Mutational analysis of a nanobody designed against a uL6 domain-containing protein

The target was the large ribosomal subunit protein uL6 alpha-beta domain-containing protein from the 50 kb inversion clade.

Target sequence: MEAKYFRFLKIVGVGYKARAEAAGRLLLLKLGYSHEVELTVPPAVRVFCFKNNVVCCTGIDKQRVHQFAATVRNCKPPEVYKGKGIMYVDEVIKKKQGKKSK

Starting nanobody, numbered sequentially along the chain: QVQLQESGGGLVQAGGSLRLSCAASGTIHSLIAMGWYRQAPGKEREFVATIFEGGRTMYADSVKGRFTISRDNAKNTVYLQMNSLKPEDTAVYYCAVLDDDDDDYVPAEFYWGQGTQVTVSS

Structure prediction before any mutation:
């Protein structure tokens, strides 16, 4: 199993879900629309889903991994106030020490 | 709110072995991914290995066959067994974990350790 780049997304919202099918070549998203959003995963990218609300995009090509992750995020960008939607979760978004003091 | 404690780094001769450990503590919900990255001077941080909560593992091509990642879920600890070390493996190794709260309104959070130096001499 070969990988070099990862992009994680969290799907935030009641009833919002993600699942991967076709061995990680098809991503299906329930995002509160009247229909399920269906995304074909390009050959250079593989997806895995965890707990129906975390999506991992991985591959050896950084640009293609990030491009697909952006496509996923753009299906339901986060709302201004509540933050519902699809959000990136990676080292660029989060600080290593967190925000809480002991 | 996850704290990571790395250990096991050091100086070793080429061909030798080291075992890195990283223990997670604090407020932990579900560590869906635990892994290792490394950064050599003047280079970008690069992926080394990851292990997911289901046991699936992935490795960078440069370490495949030489490094083995494992985790102990009871101890919230990830290990990296590094064999057949080469001078190009010299880097600061960072532990990283992805903790996911089951709350639908709370984002998953990625946490990093402070890094441990691995130096492989010829």
């Amino acid at each position: 199993m070969e990988a070099k780049y990862f992009r994680f997304l969290k799907i935030v919202g009641v009833g919002y879900k993600a699942r991967a099918e076709a061995a990680g070549r098809l991503l299906l998203l329930k995002l509160g629309y009247s229909h399920e959003v269906e995304l074909t995963v390009p050959p250079a990218v593989r997806v895995f889903c965890f707990k129906n609300n975390v999506v991992c995009c991985t591959g050896i090509d950084k640009q293609r991994v990030h491009q697909f992750a952006a496509t996923v995020r753009n299906c339901k960008p986060p709302e201004v106030y509540k933050g519902k939607g699809i959000m990136y979760v990676d080292e660029v978004i989060k600080k290593k020490q967190g925000k809480k003091s002991k | 709110q996850v704290q990571l404690q790395e250990s096991g780094g050091g100086l070793v001769q080429a061909g030798g072995s080291l075992r890195l450990s990283c223990a997670a503590s604090g407020t932990i919900h579900s560590l869906i991914a635990m892994g290792w990255y490394r950064q050599a001077p003047g280079k970008e941080r690069e992926f080394v290995a990851t292990i997911f909560e289901g046991g699936r593992t992935m490795y960078a091509d440069s370490v495949k066959g030489r490094f083995t990642i494992s985790r102990d879920n009871a101890k919230n600890t990830v290990y990296l067994q590094m064999n057949s070390l080469k001078p190009e493996d010299t880097a600061v190794y960072y532990c990283a974990v992805l903790d996911d709260d089951d709350d639908d309104y709370v984002p998953a959070e990625f946490y990093w350790g402070q890094g441990t130096q691995v130096t492989v001499s010829s």

All structures were computed rather than measured, so every effect on binding is a prediction.

Trial 1. M58F, in CDR2, increased predicted affinity over the starting design. Met58 had lain against target Met1, Ala3, Phe6, Phe48 and Thr58, and the phenylalanine kept all but Thr58. Binder Phe52 gained contact with target Phe6 and Phe48, and binder Glu53 with target Phe50, although polar bonds to target Lys51 were lost. A rigid ring probably fitted this aromatic patch better than a flexible methionine. The variant became the current lead.

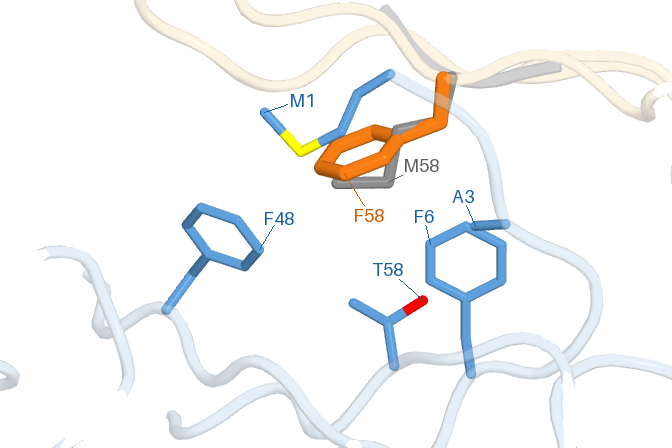
M58F beside target Met1, Ala3, Phe6, Phe48 and Thr58, with the old side chain in gray, the new one in orange and target residues in blue. The close-ups each come from a single predicted structure, whose polar contacts are dashed; a bond that most other predictions lack is treated as absent in the text.

Trial 2. With T57R and F58S, predicted affinity was far lower than for the current lead, and no reliable complex could be modeled. Binder Thr57 had only grazed target Met1, whereas Phe58 had covered the patch around target Phe6 and Phe48. Replacing that ring with a small polar group was the likelier cause, though the arginine may have contributed.

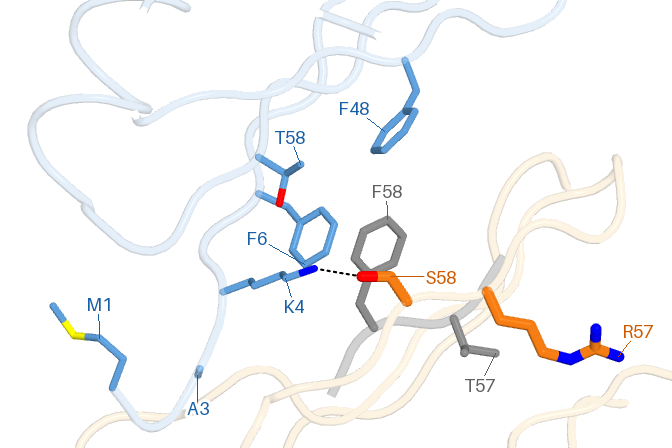
F58S and T57R near target Met1, Ala3, Phe6 and Phe48.

Trial 3. Predicted affinity decreased when Y105I and F110A were combined in CDR3. Tyr105 had rested on target Val12 and Val14, but isoleucine only brushed Val12. Phe110 had met target Phe8 and Val89, while alanine contacted Ile93 instead. Both smaller side chains gave up hydrophobic packing, and either could have been responsible.

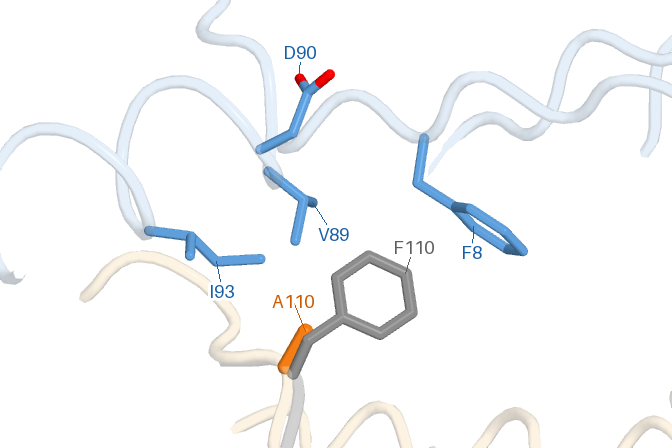
F110A with target Phe8, Val89, Asp90 and Ile93.

Trial 4. Y59T, in CDR2, left predicted affinity essentially unchanged and was not retained. Tyr59 had formed backbone hydrogen bonds with target Met1 and Ala3, whereas threonine made no consistent contact. Binder Pro107 gained contact with target Met87. The bonds to the target's N-terminus appeared dispensable.

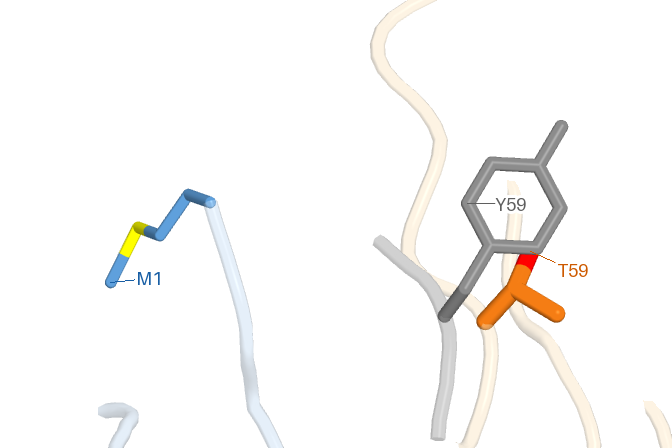
Y59T beside target Met1.

Trial 5. Predicted affinity was lower with D100Q, in CDR3. Asp100 had formed a salt bridge with target Lys10. Glutamine kept the packing against target Val54 but hydrogen-bonded to Asn53 instead, and binder Asp101 lost its backbone hydrogen bond to Lys10. The longer side chain may have loosened the loop's hold on that lysine, which a new salt bridge from binder Asp102 to target Lys51 evidently did not offset.

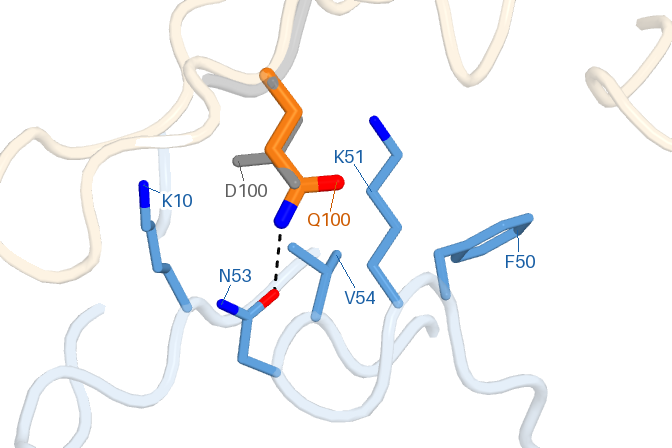
D100Q among target Lys10, Lys51, Asn53 and Val54.

Trial 6. Together, F58Y and D100N decreased predicted affinity. Asn100 exchanged the salt bridge for hydrogen bonds to target Lys10 and Asn53 and stayed against Val54. Tyr58 kept target Ala3, Phe6 and Phe48 but lost Met1, while binder Phe47 lost target Ala3 and binder Tyr59 lost its backbone bonds. The added hydroxyl may have disturbed this largely nonpolar site, but the trial did not separate the mutations.

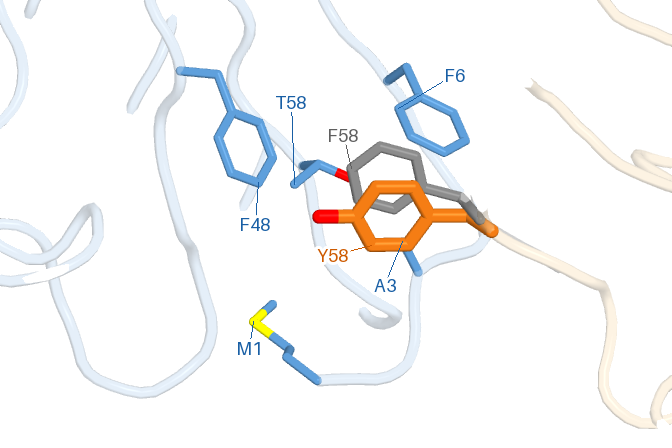
F58Y with target Met1, Ala3, Phe6 and Phe48.

Trial 7. The pair E53F and D103E gave lower predicted affinity. Glu53, in CDR2, had leaned on target Phe50, yet the phenylalanine found no stable partner despite the chance of aromatic packing. In CDR3, aspartate and glutamate at position 103 both made only marginal contact with target Lys10. Loss of the Phe50 contact was the more apparent explanation.

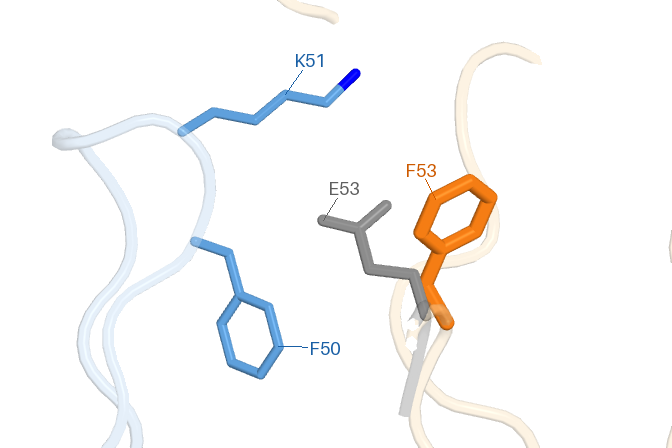
E53F near target Phe50 and Lys51.

Trial 8. Little change in predicted affinity followed V106F and F110I, and the current lead stood. Val106 had made a backbone hydrogen bond to target Lys10, which Phe106 scarcely reached. Ile110 kept target Val89 but lost Phe8. A branched hydrophobic residue thus seemed acceptable at position 110, at least in this pairing.

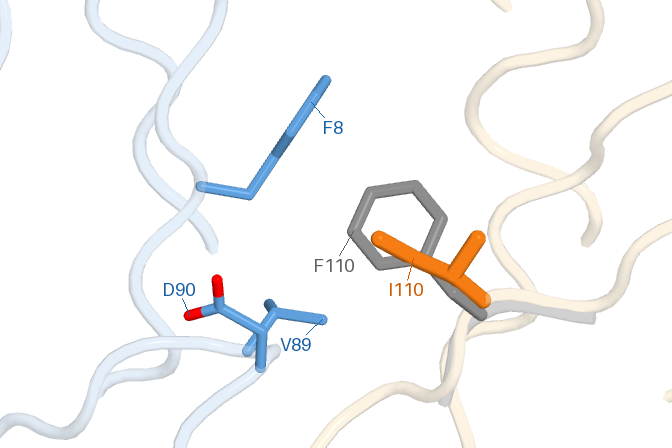
F110I with target Phe8, Val89 and Asp90.

Trial 9. T50F with V106Y lowered predicted affinity. Tyr106 preserved the backbone bond to target Lys10. The new CDR2 ring at position 50 touched target Phe8 as well as Phe6, but binder Phe52 lost target Phe48 and binder Glu53 lost target Phe50. The added bulk may have displaced neighbors that were already well seated, although a cost from Tyr106 could not be excluded.

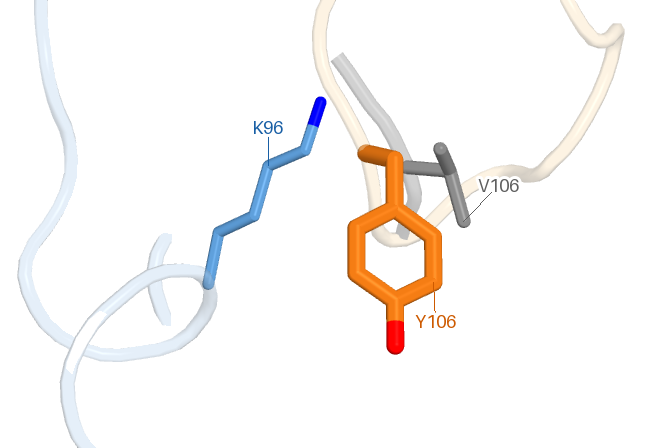
V106Y near target Lys96.

Trial 10. Predicted affinity increased with D100N and V106A, and this variant became the current lead. Asn100 again replaced the salt bridge with hydrogen bonds to target Lys10 and Asn53, while Ala106 kept the backbone bond to Lys10. Binder Ala33 gained contact with target Phe8, Tyr105 reached target Lys84, and Asp104 formed a backbone bond with target Gly13, although the Tyr59 bonds were lost. The smaller residue at 106 may have let CDR3 settle closer. Because D100N had also been part of the decrease in trial 6, the gain could be assigned only to the pair.

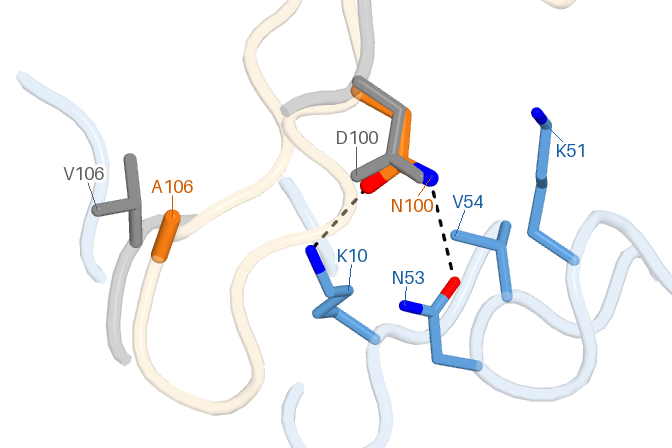
D100N and V106A with target Lys10, Lys51, Asn53 and Val54.

Trial 11. D104S and Y105F produced about the same predicted affinity as the current lead and were not adopted. Ser104 traded the aspartate's contacts with target Gly13 and Val14 for a backbone bond to Lys10. Phe105 still covered target Val12, Gly13 and Val14, losing only Lys84, which suggested that the ring mattered more than its hydroxyl.

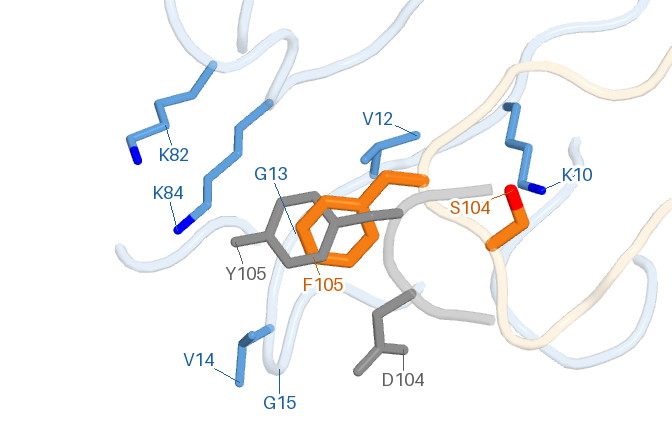
Y105F and D104S near target Lys10, Val12, Gly13, Val14 and Lys84.

Trial 12. Combining F52P and D104T sharply decreased predicted affinity, leaving no credible binding pose. Phe52, in CDR2, had sat among target Phe6, Phe8, Phe48 and Phe50. Proline removed that ring and would also constrain the backbone. Since serine had been tolerated at position 104, F52P was the more probable cause.

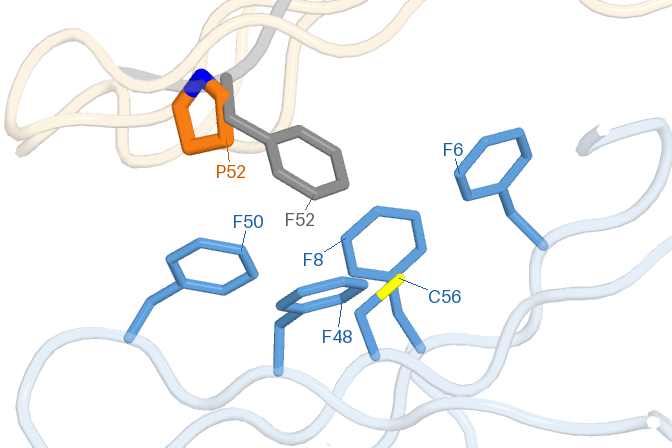
F52P with target Phe6, Phe8, Phe48 and Phe50.

Trial 13. Predicted affinity hardly moved with E109Y, in CDR3, so the current lead was kept. Glutamate and tyrosine both merely skimmed target Val89, and binder Tyr59 regained a backbone bond to target Met1. Neither charge nor aromatic bulk seemed important at this peripheral position.

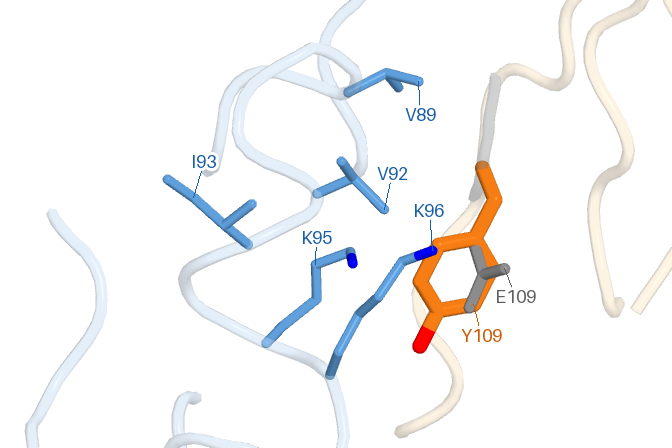
E109Y near target Val89, Ile93, Lys95 and Lys96.

Trial 14. For Y105D with F110L, predicted affinity was lower. Asp105 retained only a faint contact with target Val12, giving up Gly13, Val14 and Lys84. Leu110 left target Phe8 and Val89 and only grazed Ile93. As in trial 3, both rings were removed at once, and the lost packing probably accounted for the decrease.

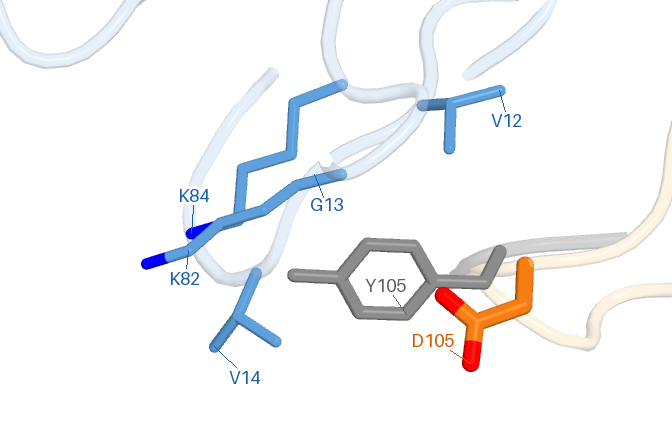
Y105D with target Val12, Gly13, Val14 and Lys84.

Trial 15. L98N and F110W caused a large decrease in predicted affinity, and the model yielded no dependable complex. Both original CDR3 residues had pressed against target Phe8 and Val89. Asparagine would bring a polar amide to that hydrophobic surface, and tryptophan might be too large for it; their effects were not separated.

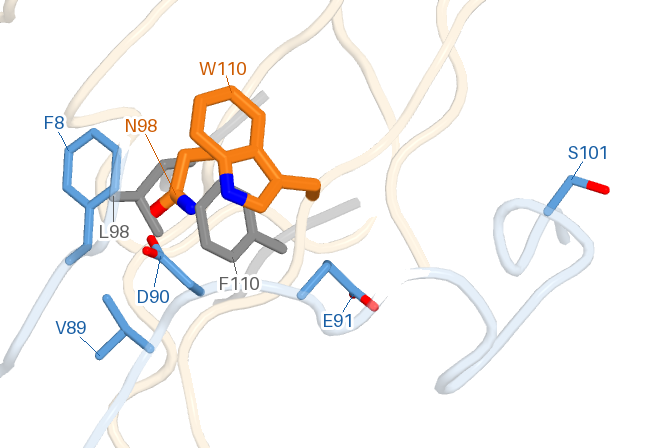
F110W and L98N near target Phe8, Val89 and Asp90.

Trial 16. With D103R and E109S, predicted affinity was higher, making this variant the current lead. Arg103 had no persistent contact where aspartate had grazed target Lys10, and Ser109, like glutamate, only skimmed target Val89. Binder Asp104 lost its backbone bond to target Gly13. These contacts did not explain the gain. Reduced repulsion within the acidic CDR3 was one untested possibility.

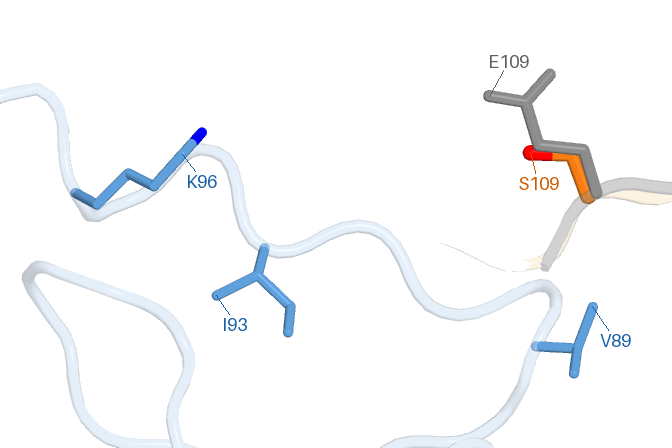
E109S near target Val89, Ile93 and Lys96.

Trial 17. I32T, in CDR1, had no appreciable effect on predicted affinity and was not carried forward. Ile32 had contacted target Phe50 and Val54, and threonine kept only Phe50. The Val54 contact from this position apparently contributed little.

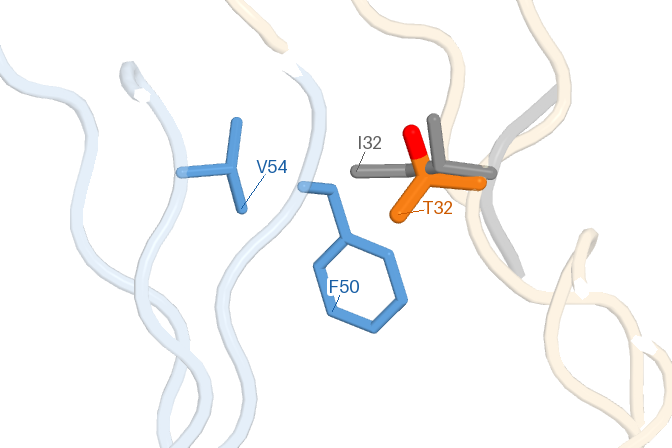
I32T with target Phe50 and Val54.

The best design overall was that of trial 16, carrying M58F, D100N, D103R, V106A and E109S. Its predicted affinity was far higher than that of the starting nanobody, and its interface was modeled with confidence.

Final sequence: QVQLQESGGGLVQAGGSLRLSCAASGTIHSLIAMGWYRQAPGKEREFVATIFEGGRTFYADSVKGRFTISRDNAKNTVYLQMNSLKPEDTAVYYCAVLDNDDRDYAPASFYWGQGTQVTVSS

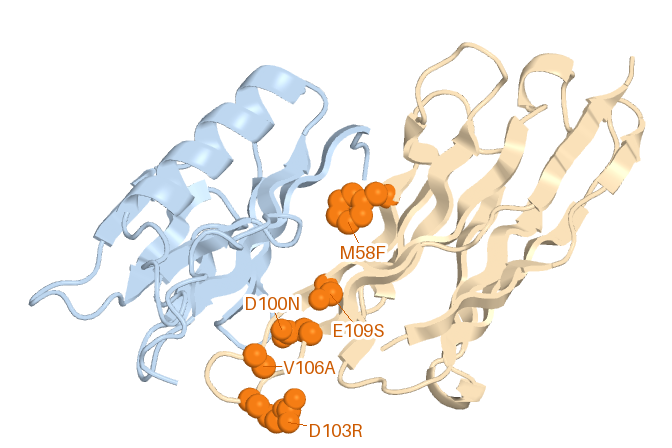
The final complex, with the target in pale blue, the binder in pale orange and side chains that differ from the start as orange spheres.

Overall, the predictions favored a binder that covered the target's aromatic strand surface (Phe6, Phe8, Phe48 and Phe50) with phenylalanines at positions 52 and 58, supported by framework Phe47 and a small Thr50. They also favored hydrophobic residues at binder positions 98 and 110 against target Phe8 and Val89, and an aromatic ring at 105 beside target Val12. The preferred polar anchor was target Lys10, held by binder Asn100 and by backbone bonds at 101 and 106, with asparagine at 100 favored when paired with alanine at 106. Acidic residues were unnecessary at binder positions 103 and 109. The predictions argued against glutamine at 100 and, from paired mutations only, against removing the ring at 52 or 58, removing those at 105 and 110 together, adding aromatic bulk at 50 or 53, or combining a polar residue at 98 with tryptophan at 110.